Biochemist: A glutamate on one helix of our target, a STAS/SEC14 domain-containing protein, meets the starting nanobody through packing, a salt bridge and a backbone hydrogen bond all at once.

The target sequence is: MQASTKQLLNAIAQMPQPELEIFIDQVLKLRAQRQAPSLSPAESQLLLKLNQGIPADLQHRFHELVAKRQALTLSEVEHAELIQIGDCIEQLDAERIEHLAALAKLRQRSLREIMQDLGIQPPACV

The starting nanobody is: EVQLLESGGGLVQPGGSLRLSCAASGFTFSEYLMYWVRQAPGKGPEWVSTILRRKGKTYYADSVKGRFTISRDNSKNTLYLQMNSLRAEDTAVYYCAKGNGGGFEALFGYRGQGTLVTVSS

What surrounds that glutamate?

Structural biologist: It is E90, numbering sequentially along each chain rather than by an antibody scheme. Binder L33 in CDR1 and L52, R53 and R54 in CDR2 cover the target stretch from I83 to Q91. CDR3 meets a hydrophobic patch of target I97, L100, L111 and M115, while the framework reaches target E98, A101 and K105. All structures and outcomes here are computed, with binding effects estimated from modelled interfaces rather than measured. Each candidate is compared with the incumbent, the best design so far.

Biochemist: Binder N100, in CDR3, only grazes target V126. What does N100T do?

Structural biologist: Predicted affinity is essentially unchanged, so the starting design remains the incumbent. Threonine finds no lasting partner on the target, which suggests that neither small polar side chain contributes much.

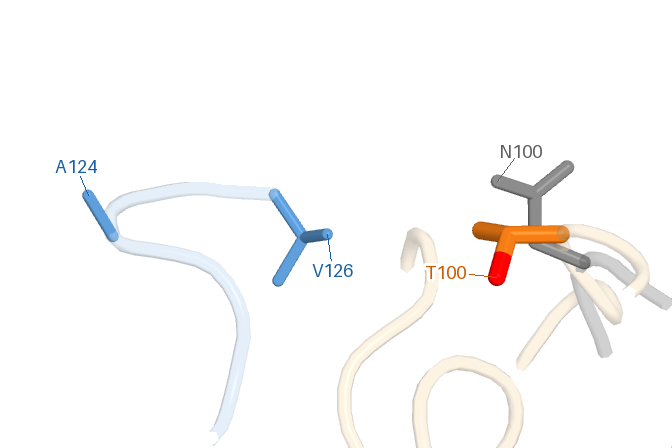
N100T near target A124 and V126, with the old side chain gray, the new one orange and target residues blue. Each close-up shows one of several predicted models, with close polar atoms joined by dashes; some don't hold up in repeat predictions, and the text doesn't count them.

Biochemist: Further along CDR3, L107 rests against target L111. How does L107W fare?

Structural biologist: It leaves predicted affinity about level and is not kept. Tryptophan reaches target I97 as well as L111. The patch apparently has room for a large ring, but the added contact brings no clear benefit.

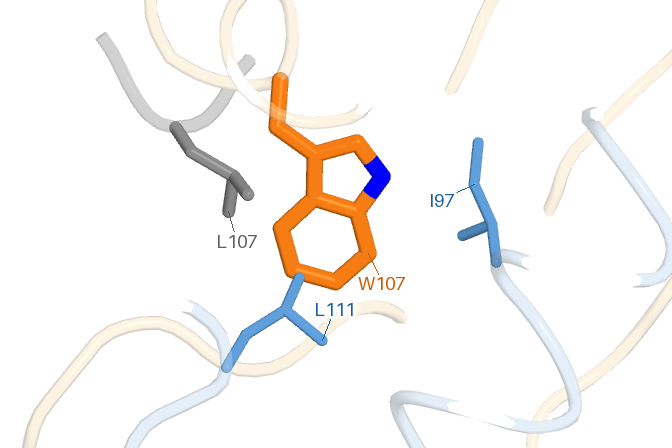
L107W with target I97 and L111, the old binder laid onto the new pose.

Biochemist: Binder T50, in CDR2, brushes target A94. What about T50P?

Structural biologist: Predicted affinity decreases, and threonine stays. This candidate has no reliable placement on the target. Proline restricts the backbone and lacks an amide hydrogen, so it may distort the strand leading into the CDR2 loop.

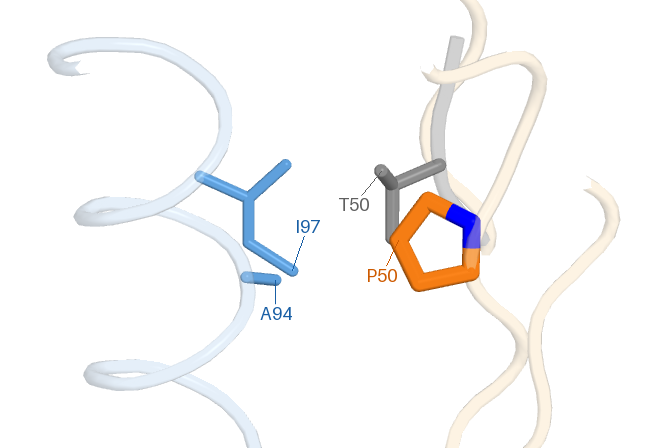
T50P beside target A94 and I97.

Biochemist: Binder R54 lies against target I83 and forms a salt bridge with D87. What happens with R54Y?

Structural biologist: The substitution decreases predicted affinity and is dropped. The pose is too uncertain to assign new contacts. Tyrosine offers a surface for packing but no positive charge, so losing the salt bridge is a plausible cause.

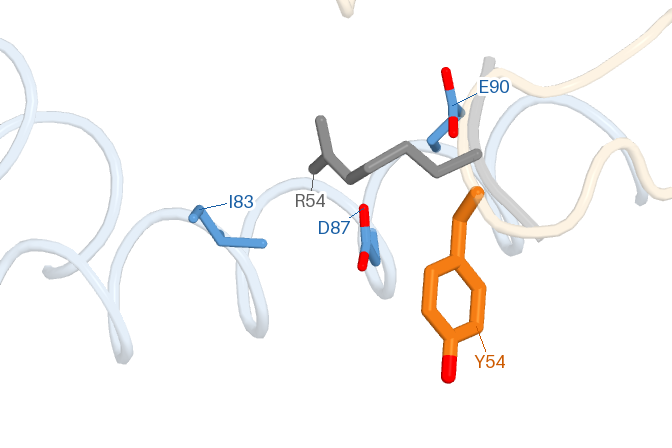
R54Y with target I83, D87 and E90.

Biochemist: G102, in the binder's CDR3, makes glancing contact with target D93. And G102R?

Structural biologist: There is no appreciable change in predicted affinity, so glycine remains. Arginine also just skims D93. Placing a positive charge near a carboxylate does not guarantee a salt bridge, which needs suitable geometry too.

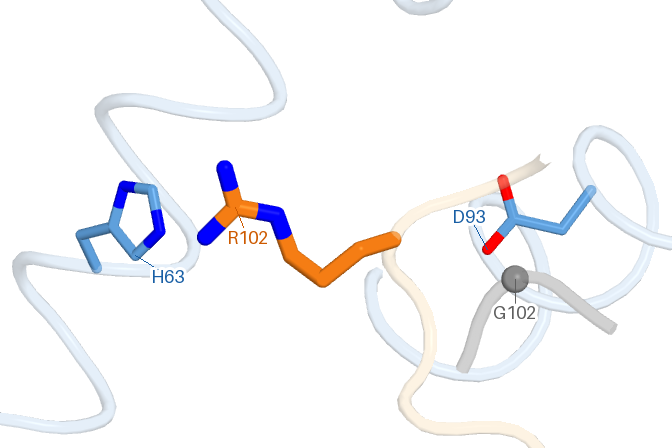
G102R near target H63 and D93.

Biochemist: Binder L52 sits against target E90 and Q91. What follows from L52D?

Structural biologist: A large decrease in predicted affinity, with no dependable pose, so leucine stays. Aspartate probably costs twice, by removing nonpolar surface and by putting a negative charge next to target E90.

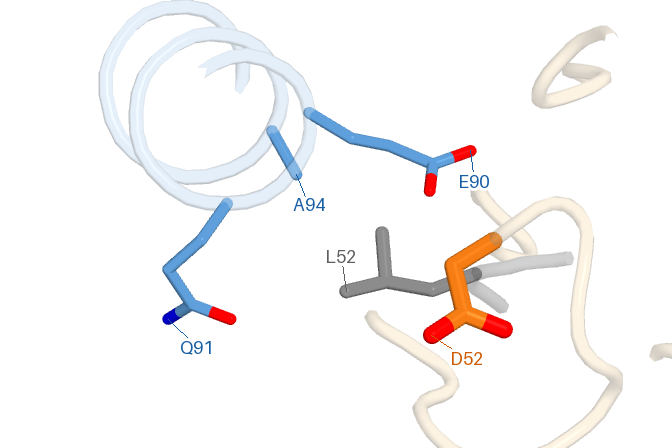
L52D with target E90, Q91 and A94.

Biochemist: Back at binder R54, with its contacts to target I83 and D87, what does R54E give?

Structural biologist: Predicted affinity decreases, and the incumbent stands. Where the glutamate would sit is unclear, but reversing the charge would be expected to turn attraction to D87 into repulsion.

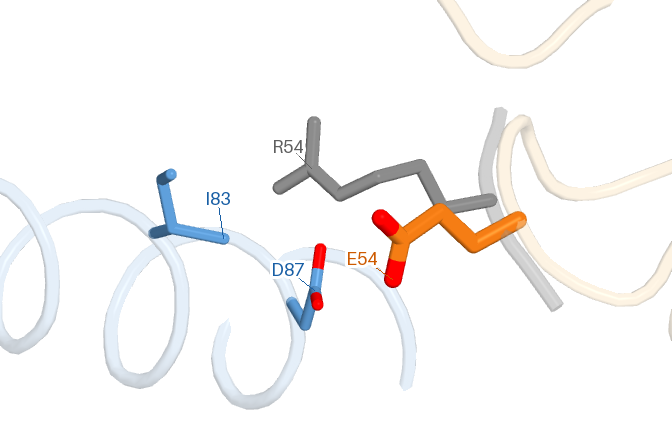
R54E beside target I83 and D87.

Biochemist: T50I replaces the binder threonine that lightly touches target A94. How does it compare?

Structural biologist: Predicted affinity holds about steady, and the substitution is not adopted. Isoleucine packs against target I97. It is beta-branched like threonine and suits a strand, consistent with proline's penalty arising from the backbone rather than the missing hydroxyl.

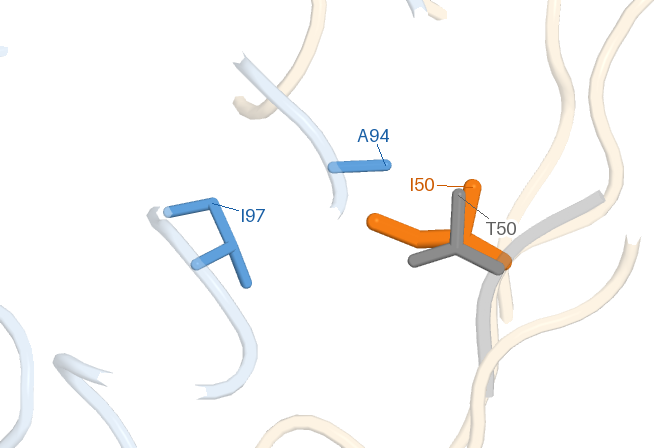
T50I with target A94 and I97.

Biochemist: And L52N, at the binder leucine lying along target E90 and Q91?

Structural biologist: That decreases predicted affinity, though less than aspartate does, and leucine is retained. No trustworthy pose emerges. Asparagine resembles aspartate in size but is neutral, so the pair suggests that losing hydrophobic packing hurts and a negative charge adds to the damage.

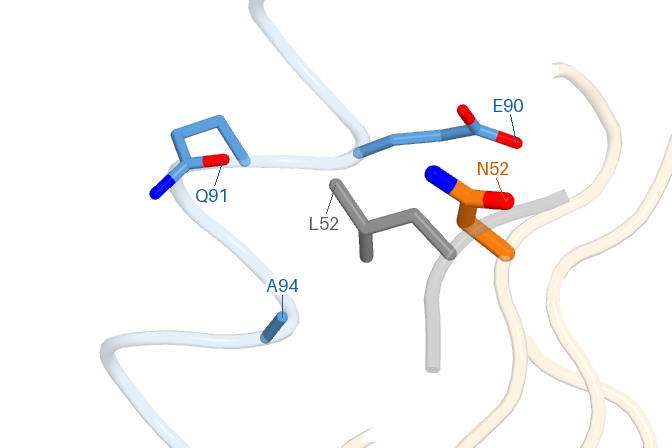
L52N alongside target E90, Q91 and A94.

Biochemist: R54G removes the binder side chain that meets target I83 and D87. What is the result?

Structural biologist: Predicted affinity decreases, so arginine stays. The new contacts cannot be read with confidence. Aromatic, acidic and minimal replacements all fall short, and the simplest inference is that each misses arginine's long, positively charged reach to D87.

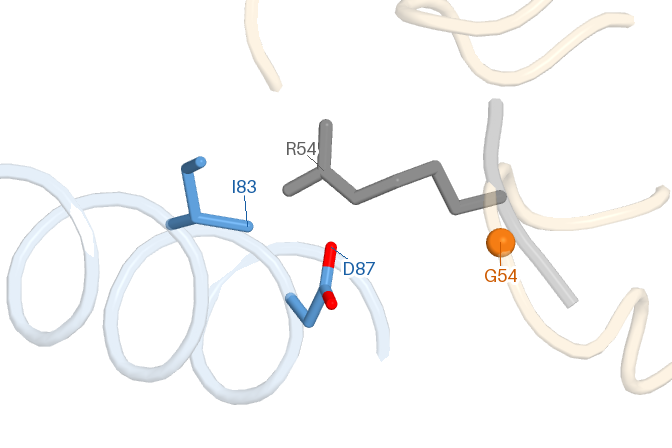
R54G with target I83 and D87.

Biochemist: Its neighbour R53 forms salt bridges with target D87 and E90, and also engages E90 through packing and a backbone hydrogen bond. What does R53Y do?

Structural biologist: Predicted affinity decreases sharply, and the candidate is set aside. Its binding arrangement is unresolved. Tyrosine cannot balance the charge of those carboxylates, so the substitution probably removes a central anchor.

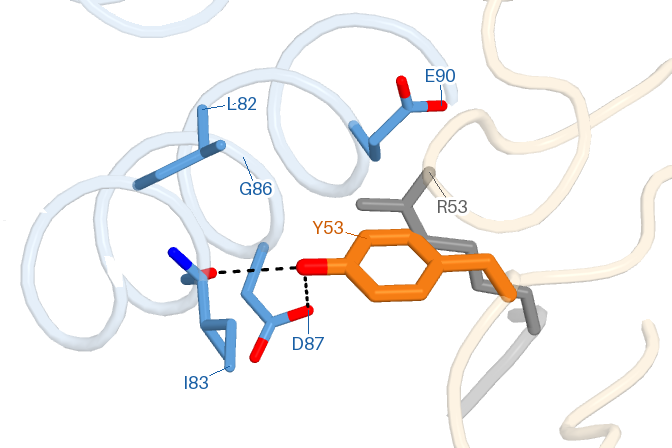
R53Y among target L82, I83, G86, D87 and E90.

Biochemist: In CDR3, binder F108 lies against target R112, M115 and P122. How about F108L?

Structural biologist: The two are about equal in predicted affinity, and phenylalanine remains. Leucine keeps only the P122 contact, which suggests that the ring's broader coverage adds little.

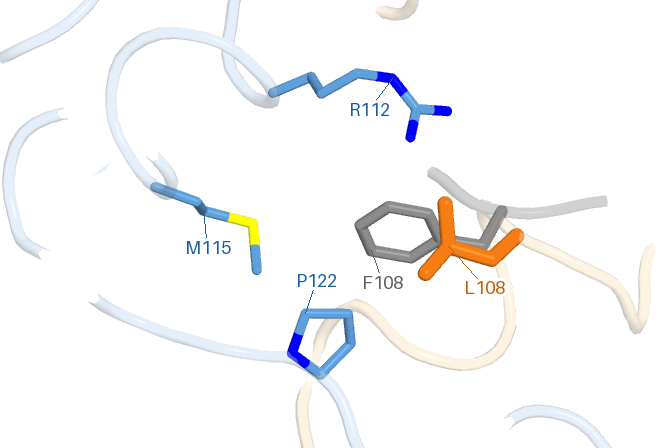
F108L with target R112, M115 and P122.

Biochemist: Binder L33, in CDR1, presses against target E90. What comes of L33A?

Structural biologist: Predicted affinity increases, making this candidate the incumbent. Alanine still packs against E90 and now makes a backbone hydrogen bond to it. The smaller side chain may let the glutamate approach the binder's main chain more closely.

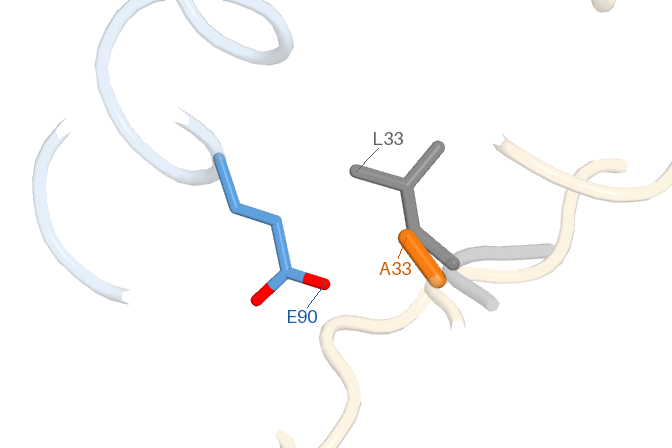
L33A beside target E90.

Biochemist: With A33 in place, binder F104 in CDR3 contacts target R96, L100, M115 and I120. What does F104L do?

Structural biologist: It increases predicted affinity and is carried forward with L33A. Leucine settles against target I97, M115 and P123. Elsewhere, binder E105 gains packing with target P123, while binder Y35 loses touch with target I97. The smaller side chain may let the loop seat differently, though these exchanges do not single out a cause.

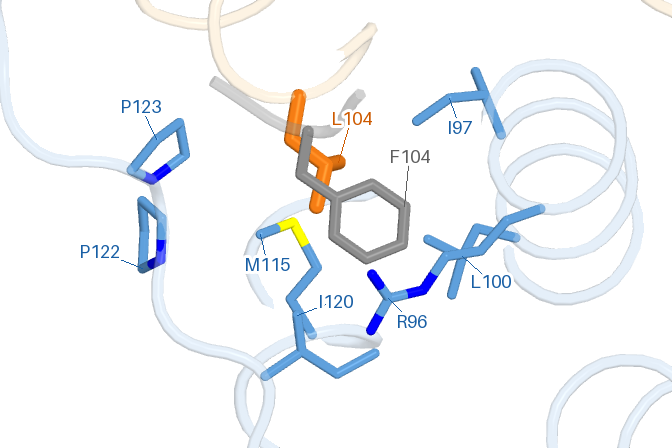
F104L with target residues including I97, M115 and P123.

Biochemist: Binder G101, also in CDR3, has no consistent contact with the target. What about G101Y?

Structural biologist: An increase in predicted affinity brings it into the incumbent, alongside L33A and F104L. Tyrosine packs against target F62, G86, I89 and E90, probably covering surface left open because G86 has no side chain.

The wider interface shifts too. Binder Y35 regains target I97, and binder R53 adds packing against target G86 and a hydrogen bond to the backbone of I83. The binder gives up Y59's packing with target E95, K65's salt bridge to target E98 and G103's backbone hydrogen bond to target D93. The gains seem to outweigh those losses.

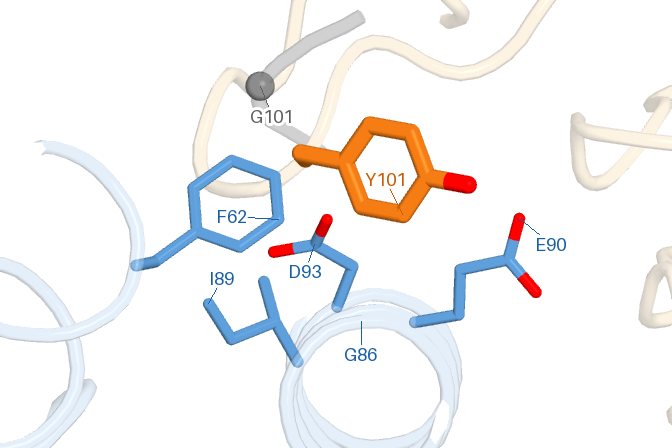
G101Y with target F62, G86, I89, E90 and D93, the old binder laid onto the new pose.

Biochemist: In this incumbent, binder L104 touches target R96 and I97. How does L104Y fare?

Structural biologist: Predicted affinity hardly moves, so leucine stays. Tyrosine keeps those contacts, hydrogen-bonds to R96 and extends to target L100, M115 and I120. The contacts do not explain why this brings no gain. Since tyrosine matches leucine here, the F104L result cannot be read as a general rule against aromatic rings.

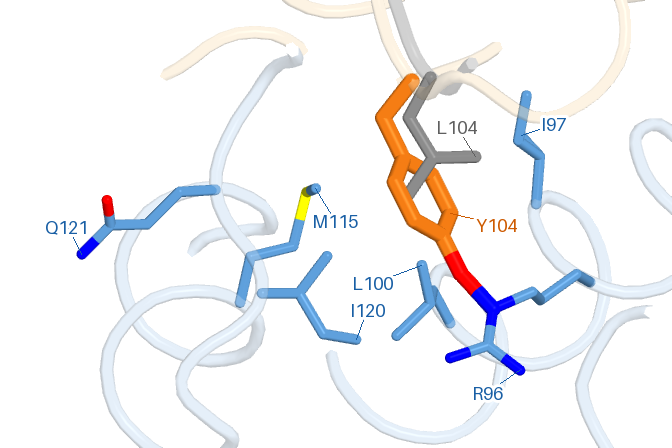
L104Y with target R96, I97, L100, M115, I120 and Q121.

Biochemist: Binder K55, in CDR2, has no stable partner on the target. What happens with K55N?

Structural biologist: Predicted affinity is much the same, and lysine is retained. Asparagine finds no partner either. Positive charge in this loop appears to matter where it meets a target carboxylate directly.

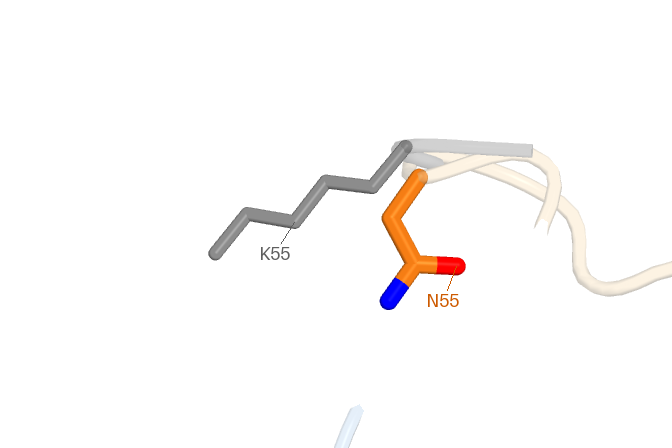
K55N, with no target residue close enough to be drawn.

Biochemist: Which design ranks highest overall?

Structural biologist: The one carrying L33A, G101Y and F104L. Its predicted affinity shows a large increase over the start, and its modelled interface is moderately confident.

Its sequence is: EVQLLESGGGLVQPGGSLRLSCAASGFTFSEYAMYWVRQAPGKGPEWVSTILRRKGKTYYADSVKGRFTISRDNSKNTLYLQMNSLRAEDTAVYYCAKGNYGGLEALFGYRGQGTLVTVSS

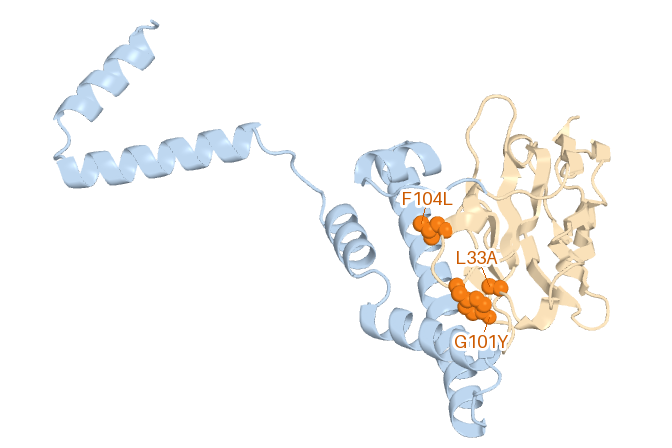
The whole final complex, with the target pale blue, the binder pale orange and the side chains that differ from the start as orange spheres.

Biochemist: So what does this target want from a binder?

Structural biologist: The predictions favor a close fit around target D87 and E90. That means arginines at binder positions 53 and 54 to pair with the acids, and hydrophobic leucine at 52 against E90 and Q91. They also favor a small residue, alanine, at 33, where the backbone can bond to E90, and tyrosine at 101 to cover target F62, G86 and I89.

Around target I97 and M115, the preferences look broader. Binder Y35 and W47 pack against I97, though no substitution tests them. At binder 104, leucine ranks above phenylalanine and, in a later background, level with tyrosine. Positions 107 and 108 accept either leucine or an aromatic ring, while the changes tried at 55, 100 and 102 make little difference.

The predictions argue against replacing either arginine, putting a small polar or especially an acidic residue at 52, or placing proline at 50. They favor preserving the charge pairing and packing on the acidic helix over simply adding contacts elsewhere.